Minibinder mutations against a yippee-like protein

The target was a yippee-like protein from an animal (Eumetazoa), possibly a single domain of it. The site lay mostly on beta strands, bordered by loops and a bit of helix, and the binder was a helical design of 66 residues.

Target sequence: MVVRGYSATVSWELWTSRSPLIGPRMGRIFLEHIGGARLFSCASCDTVLTNRNELISTRFTGATGRAFLFNKVVNLNYSEVQDRVMLTGRHMVRDVSCKNCDTKLGWIYEFATEESQRYKEGRVILERALVTESDGIEEHMGN

Starting binder: QEEEEDKKIMMLMAKRMLEMARNPKEEDKERFKIMFNMFLNFFKKYKNDPEAQKIFYDFIKKLLSQ

Predicted structure:
């Protein structure tokens, strides 16, 4: 009984009970699972953000150096829209931060004025220094 | 100069949103909303400009006729 009821109904209640249901800790309960084998996580709190299959490019630059462009990233908070003039043209972006610990991680491209830059719209930059990869060390060799 | 660039952006945003409306994708819903809010902010910034008014109302007319 306890074990069986535990497996179905109790799992739901363990998920929601005794947890910090109010405020920032509720955010961890609503964290998404993205799947995949090679995960990228917030360097500060290890919250999973994305995986290697979502990686589009490693040839971007942010405030901390090298930055990665990803197709899909989960577990983020978003700032208000900001107007940024870049070498590639004017963009509208939002800063992104970790949903769990609120550490700033990069930005999302919402709008690109140049046609050649439209492929970035809806895609997220995570700065290399601010994330860790689950197989991390070996990716230095395999990229 | 800034005013003219902003109105060009309004026109580009309208075009992008109409493209999304003609071929709706689930992944585009949030980006459409954000782009529409940006579009509204430009409209409010230039609310007394006849050109900005025309861009806005032409977009609404086209969107509703979809």
């Amino acid at each position: 009984m306890v074990v069986r009821g535990y497996s179905a109904t109790v799992s739901w209640e363990l998920w929601t009970s005794r947890s910090p249901l109010i405020g920032p800790r509720m955010g961890r309960i609503f964290l998404e699972h993205i799947g995949g084998a090679r995960l990228f996580s917030c360097a500060s709190c290890d919250t999973v953000l994305t995986n290697r299959n979502e990686l589009i490019s490693t040839r971007f630059t942010g405030a901390t150096g090298r930055a990665f462009l990803f197709n899909k990233v989960v577990n983020l908070n978003y700032s208000e829209v900001q107007d940024r003039v870049m070498l590639t043209g004017r963009h509208m972006v939002r800063d992104v931060s970790c949903k769990n610990c609120d550490t700033k991680l990069g930005w999302i491209y919402e709008f690109a004025t140049e046609e050649s830059q439209r492929y970035k719209e809806g895609r997220v930059i995570l700065e290399r220094a601010l994330v860790t990869e689950s197989d991390g060390i070996e990716e230095h060799m395999g990229n | 100069q800034e005013e003219e660039e902003d109105k060009k952006i309004m026109m580009l945003m309208a075009k992008r949103m109409l493209e999304m409306a003609r071929n709706p994708k689930e992944e585009d819903k949030e980006r459409f909303k954000i782009m529409f809010n940006m579009f509204l902010n430009f409209f409010k910034k230039y609310k007394n400009d006849p050109e900005a008014q025309k861009i806005f109302y032409d977009f609404i007319k086209k969107l509703l006729s979809q």

All structures and binding outcomes here were computed, and none was measured in the lab. A script chose the mutations, and each variant was compared with the parent sequence, meaning the best design up to that point. Residues numbered 66 or below belong to the binder, and higher numbers to the target.

The first variant had tyrosine in place of Leu12 and aspartate in place of Arg16, and its predicted interaction with the target was greatly weakened. In the parent, Leu12 rested on the target's Phe111 and Thr113. Arg16, on the same first helix, lay against Phe111 and Arg118, hydrogen-bonded to the Ala112 backbone and formed a salt bridge with Glu121. The variant could not be placed reliably, and either mutation might have been responsible.

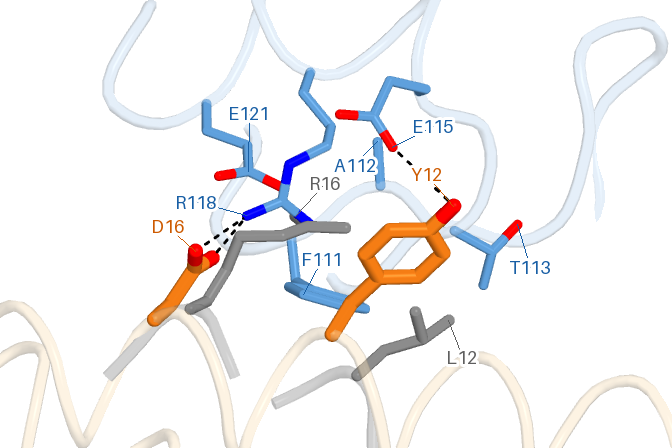
Tyrosine in place of Leu12 and aspartate in place of Arg16 near the target's Phe111, Thr113 and Glu121, with old side chains gray, new ones orange and target residues blue. The close-ups each come from a single predicted structure, whose polar contacts are dashed; only those that persist from model to model count as bonds in the text.

With glutamine in place of Glu5 and arginine in place of Met13, the binder was expected to come out far behind the parent. Glu5 had only grazed the target's Arg90, whereas Met13 sat against Met92 and Phe111. No trustworthy binding mode emerged, and a charge on that greasy patch seemed the likelier cause.

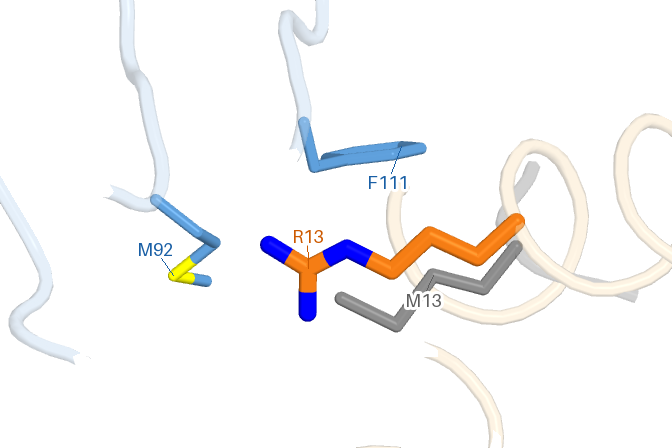
Arginine in place of Met13, overlaid on the earlier pose, with the target's Met92 and Phe111.

Tryptophan in place of Met38, on the second helix, gave looser predicted binding. Methionine had touched the target's Val81 and Met92. The indole reached Asp83, Met92 and Phe111, but the binder moved and its Phe42 came off Met92, suggesting that the ring was too bulky here.

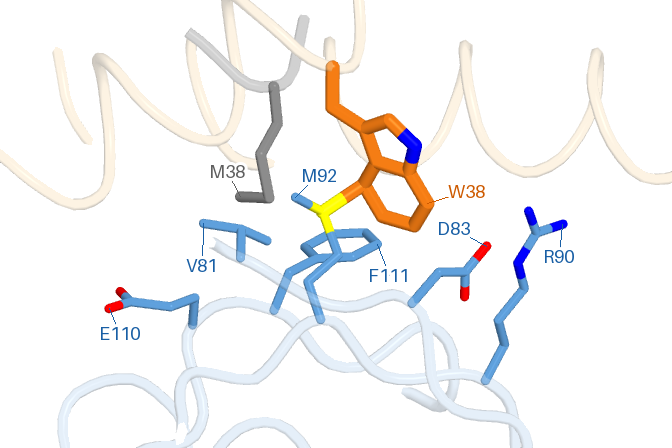
Tryptophan in place of Met38, with the target's Val81, Asp83, Met92 and Phe111.

With aspartate in place of Arg16 on its own, the modelled interface became much weaker. Again there was no dependable pose, so this mutation sufficed without the tyrosine at position 12. A short acidic side chain would presumably repel the target's Glu121 and could not donate arginine's hydrogen bond to Ala112.

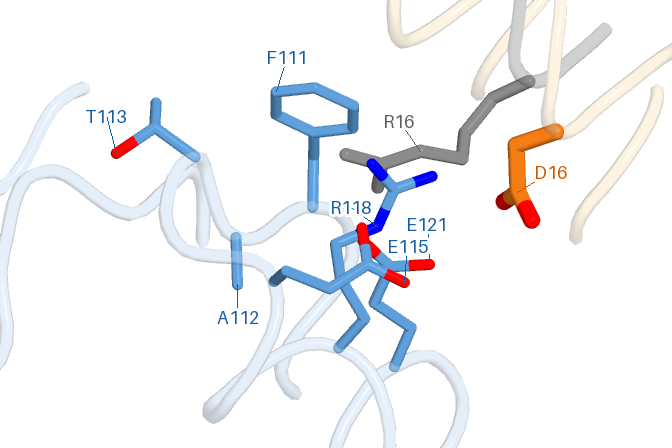
Aspartate in place of Arg16, with the target's Phe111, Ala112, Arg118 and Glu121.

The binder with arginine in place of Lys8 and leucine in place of Met35 was predicted to outbind the parent, and it became the new parent sequence. Lys8 had made no stable contact, while Arg8 brushed the target's Thr113. Leu35 kept methionine's contact with Phe111, and a shift in pose brought the binder's Arg31 against Glu110. Neither mutation could be credited separately.

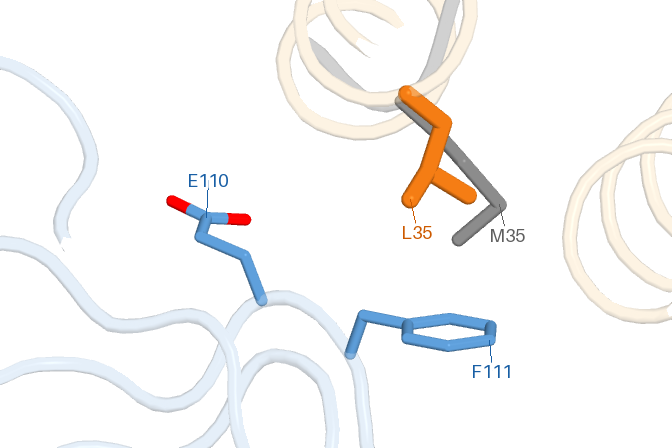
Leucine in place of Met35, with the target's Glu110 and Phe111.

In the variant with tryptophan in place of Arg16, the computed interaction was severely weakened. Arginine had combined contact with the target's Phe111 and a salt bridge to Glu121. A rigid, neutral ring could plausibly supply only the former, and the binder's position was left uncertain.

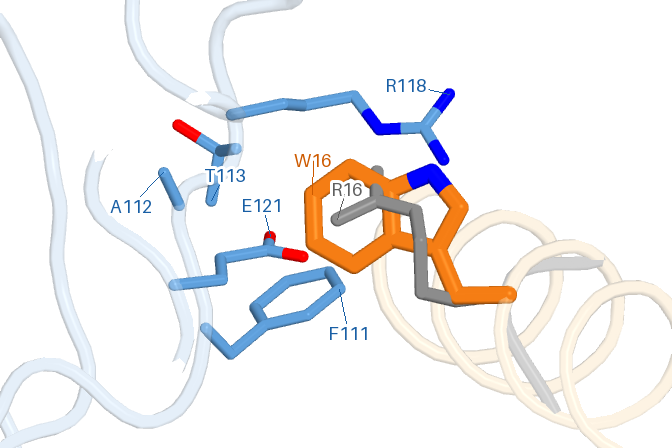
Tryptophan in place of Arg16, overlaid on the earlier pose, with the target's Phe111, Arg118 and Glu121.

Lysine in place of Glu30 was expected to finish behind the parent. This second-helix glutamate had formed a salt bridge with the target's Arg94, while lysine found no lasting partner, probably because of charge repulsion. Ile34 also left Arg94, and a new salt bridge from Glu5 to Arg90 apparently did not compensate.

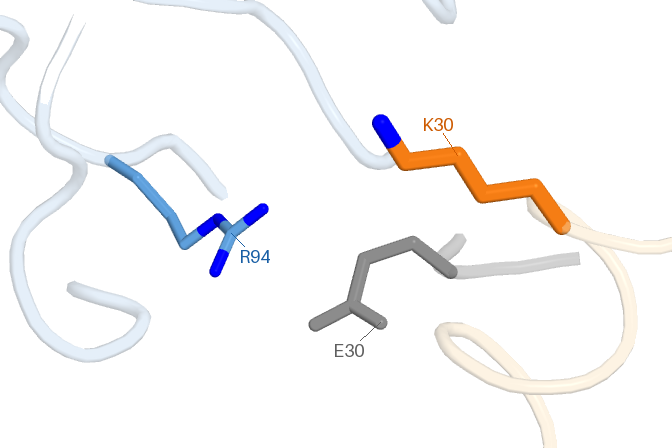
Lysine in place of Glu30, with the target's Arg94.

Threonine in place of Ile9 gave much tighter predicted binding and was carried forward. It kept isoleucine's contacts with the target's Arg90 and Thr113 and added a hydrogen bond to Arg90, while Glu5 gained a backbone hydrogen bond to the same arginine. The smaller side chain may have let the first helix settle better, so the hydroxyl was not necessarily the cause.

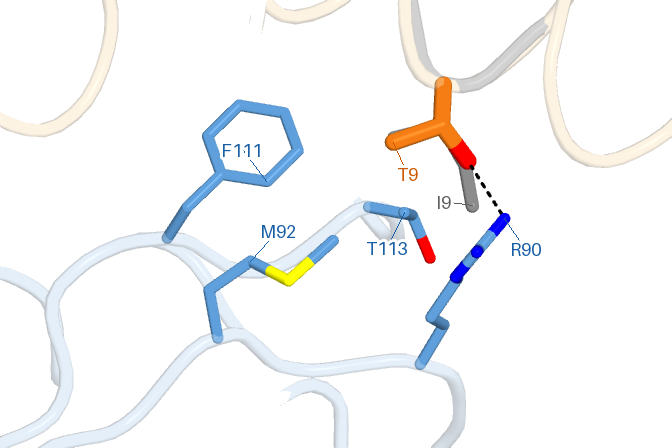
Threonine in place of Ile9, with the old binder overlaid on the new pose, beside the target's Arg90 and Thr113.

With tyrosine in place of Thr9 and phenylalanine in place of Leu63, the predicted interface became weaker. Tyr9 traded the hydrogen bond to the target's Arg90 for one to Asp83 and spread onto Met92 and Phe111. The binder shifted, however, pulling Glu5 from Arg90, Arg31 from Glu110 and Met38 from Val81. Position 63, on the third helix, stayed clear of the target, so crowding at position 9 was the more obvious suspect.

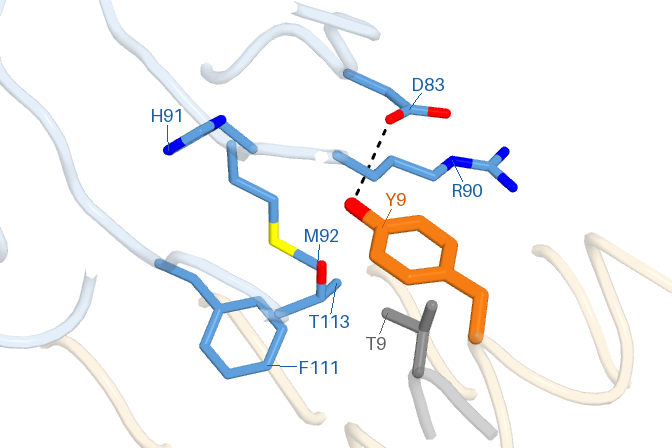
Tyrosine in place of Thr9, with the target's Asp83, Arg90, Met92 and Phe111.

The binder with lysine in place of Arg8 and glutamine in place of Arg16 was predicted to underperform the parent badly. Arg8 by now formed a salt bridge with the target's Glu114, which lysine did not keep. Gln16 still touched Phe111 and Arg118, but offered Glu121 only a neutral hydrogen bond and lost the one to Ala112. Both lost charge pairs may have contributed.

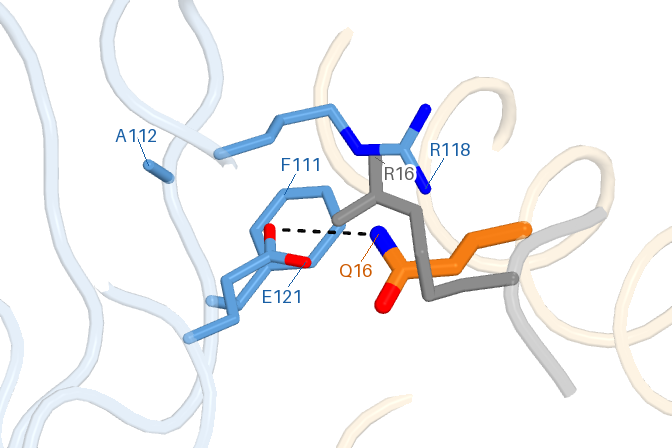
Glutamine in place of Arg16, with the target's Phe111, Ala112, Arg118 and Glu121.

In the variant with tyrosine in place of Arg16 and isoleucine in place of Phe36, the modelled interaction was greatly weakened. Tyrosine lay against the target's Phe111 and Arg118 without arginine's bonds to Ala112 and Glu121, and Ile34 left Val81 and Arg94. Position 36 made no stable contact either way, which pointed toward position 16, although an effect on the binder's core remained possible.

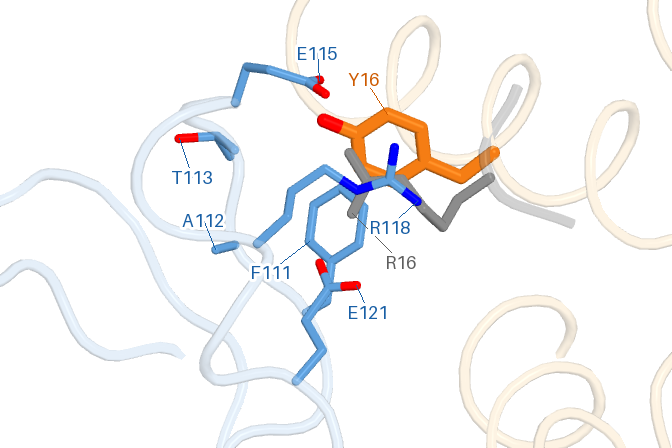
Tyrosine in place of Arg16, with the target's Phe111, Ala112, Arg118 and Glu121.

Valine in place of both Thr9 and Ile34 was expected to fall behind the parent. Val9 still touched the target's Arg90 but lost the hydrogen bond and the contact with Thr113, and Glu5 lost its backbone bond too. The shorter Val34 kept Val81 and Glu110 but no longer reached Arg94. This variant alone could not separate the two effects.

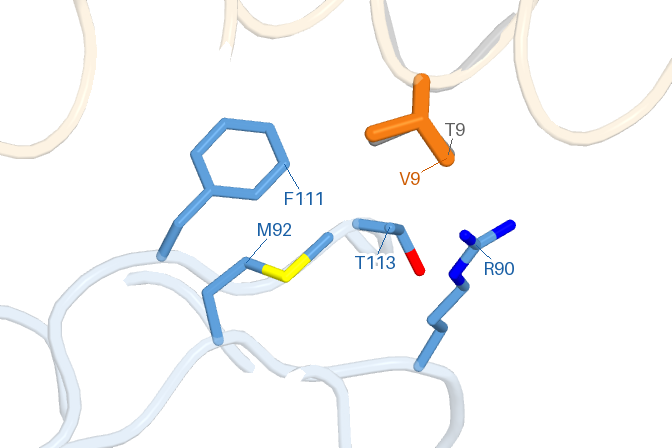
Valine in place of Thr9, with the target's Arg90 and Thr113.

Tyrosine in place of Arg8 gave looser predicted binding. The salt bridge to the target's Glu114 disappeared, and the ring found nothing to hold. The binder moved, bringing Thr9 and Leu12 onto Phe111 while giving up contacts with Arg90, Glu110 and Val81. Arginine's charge and reach probably helped anchor this edge.

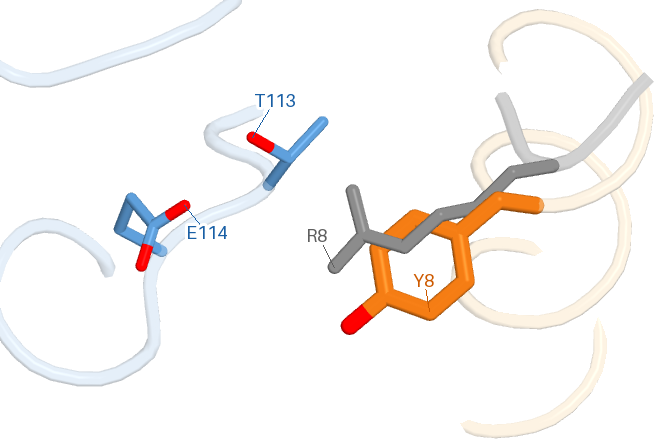
Tyrosine in place of Arg8, with the target's Thr113 and Glu114.

With isoleucine in place of Arg16 and aspartate in place of Glu30, the computed interface became far weaker. Isoleucine kept the contacts with the target's Phe111 and Arg118 but could not bond to Ala112 or Glu121. The pose changed, and Arg8 lost Glu114. Glu30 had only skimmed Arg94 in this parent, so Asp30's lack of contact likely mattered less.

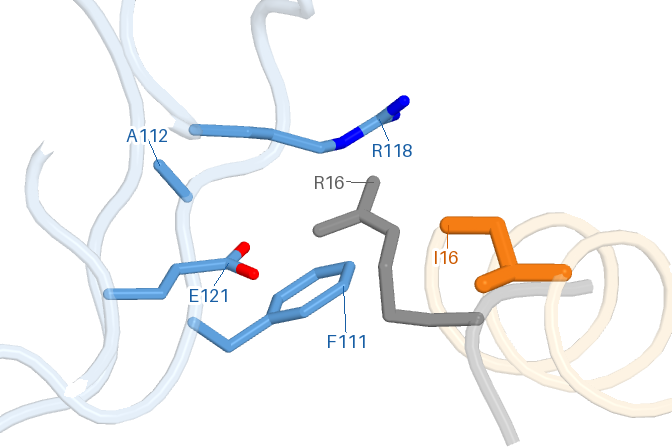
Isoleucine in place of Arg16, with the target's Phe111, Ala112, Arg118 and Glu121.

The binder with alanine in place of Met13 and leucine in place of Phe42 was predicted to underperform the parent. Both original residues had covered the target's Met92, and neither replacement reached it. Ala13 scarcely met Phe111, and the binder shifted. Together the smaller side chains seemed to leave the hydrophobic patch underfilled.

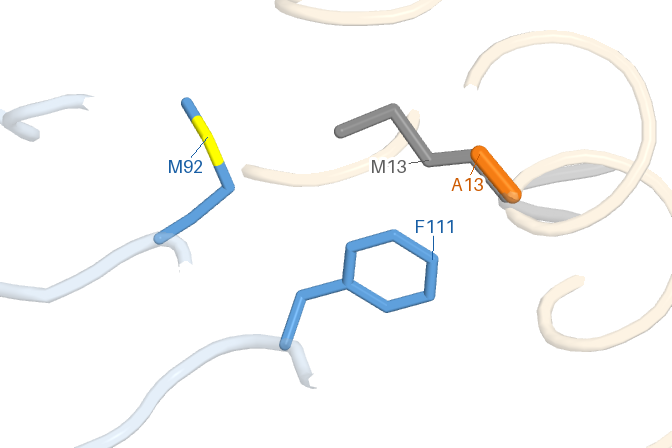
Alanine in place of Met13, with the target's Met92 and Phe111.

In the variant with valine in place of Met38 and leucine in place of Phe39, the predicted interaction was strengthened, making it the next parent sequence. Val38 kept methionine's contacts with the target's Val81 and Met92, position 39 stayed off the interface, and Leu35 gained contact with Glu110. The second helix may have seated more snugly, but the contacts did not show which mutation helped.

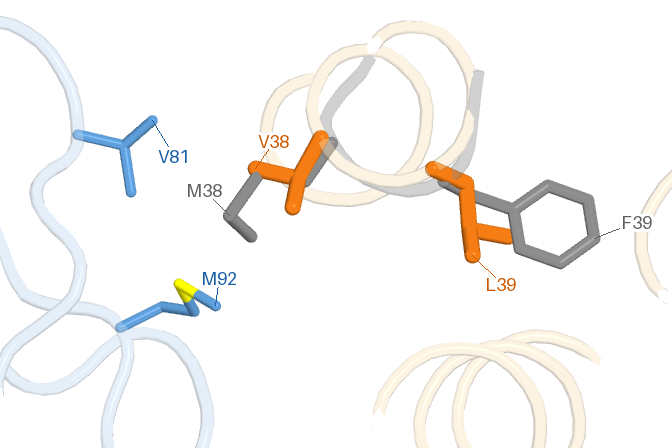
Valine in place of Met38 and leucine in place of Phe39, with the target's Val81 and Met92.

Asparagine in place of Met13 was expected to land far behind the parent. No credible pose was found once methionine's contacts with the target's Met92 and Phe111 were taken away. A short polar amide was presumably a poor match for those nonpolar side chains, consistent with the earlier arginine variant.

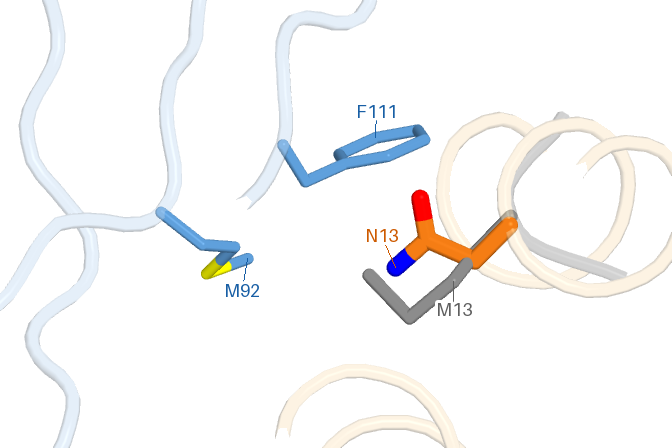
Asparagine in place of Met13, overlaid on the earlier pose, with the target's Met92 and Phe111.

Tryptophan in place of Glu19 with tyrosine in place of Arg31 gave much looser predicted binding. Glu19's salt bridge to the target's Arg118 vanished, and tryptophan made no stable contact. Where Arg31 had leaned on Glu110 and Glu121, tyrosine hydrogen-bonded to the Glu110 backbone and to Glu121. Those bonds apparently did not offset the losses, which included Arg16's bond to Ala112 and Met13's contact with Met92.

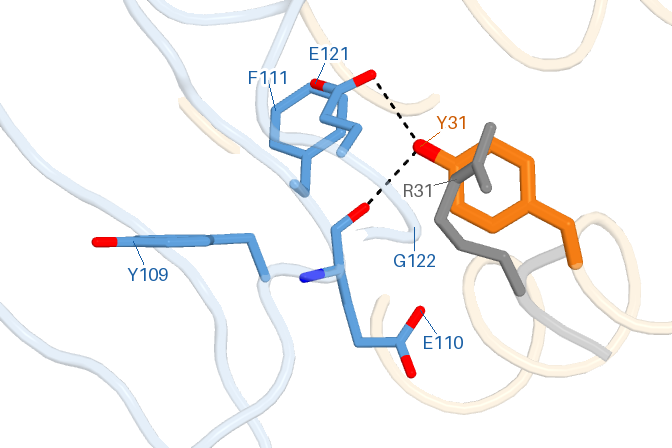
Tyrosine in place of Arg31, with the target's Glu110 and Glu121.

With valine in place of Thr9 alone, the modelled interface became neither appreciably stronger nor weaker, and threonine was retained. Valine still touched the target's Arg90, although the hydrogen bonds from positions 9 and 5 were gone. Since valine and threonine are nearly the same shape, size probably mattered more than the hydroxyl. It also hinted that Val34 had caused the earlier double-valine setback, though the parent had since changed.

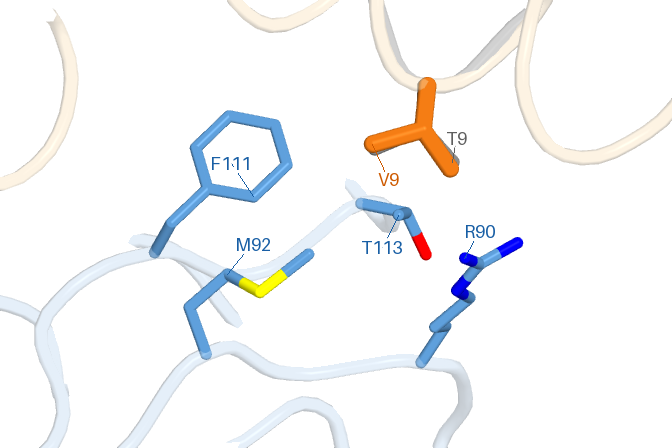
Valine in place of Thr9, with the target's Arg90, Met92, Phe111 and Thr113.

The best design overall carried Arg8, Thr9, Leu35, Val38 and Leu39. It was predicted to bind far better than the starting binder, with a confidently modelled interface.

Final binder: QEEEEDKRTMMLMAKRMLEMARNPKEEDKERFKILFNVLLNFFKKYKNDPEAQKIFYDFIKKLLSQ

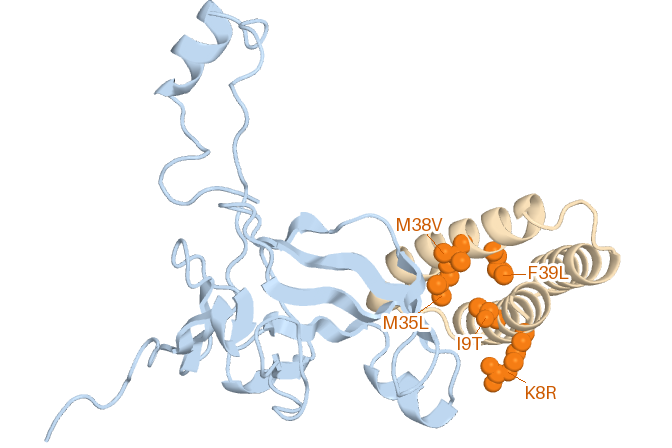
The final complex, with the target pale blue, the binder pale orange and side chains that differ from the start as orange spheres.

Taken together, the predictions favored a hydrophobic center ringed by matched charges. The target's Val81, Met92 and Phe111 were covered by the binder's Met13, Ile34, Leu35, Val38 and Phe42. Position 13 did best with a long nonpolar side chain, whereas position 38 accommodated compact valine and fared worse with tryptophan. Position 9, beside the target's Arg90, favored a small branched residue, either threonine or valine.

Around the rim, the predictions most consistently favored arginine at position 16, where it could lie on the target's Phe111 while bonding to Ala112 and Glu121. Arg8 facing Glu114 was also favored. Asp6 facing Arg90, Glu19 facing Arg118 and Arg31 beside Glu110 and Glu121 completed the rim, though none was tested alone. The things to avoid, by these predictions, were replacing Arg16, putting polar residues at position 13, placing a positive charge at position 30 near Arg94, and adding large rings at positions 9 or 38, where extra contacts came with a displaced binder.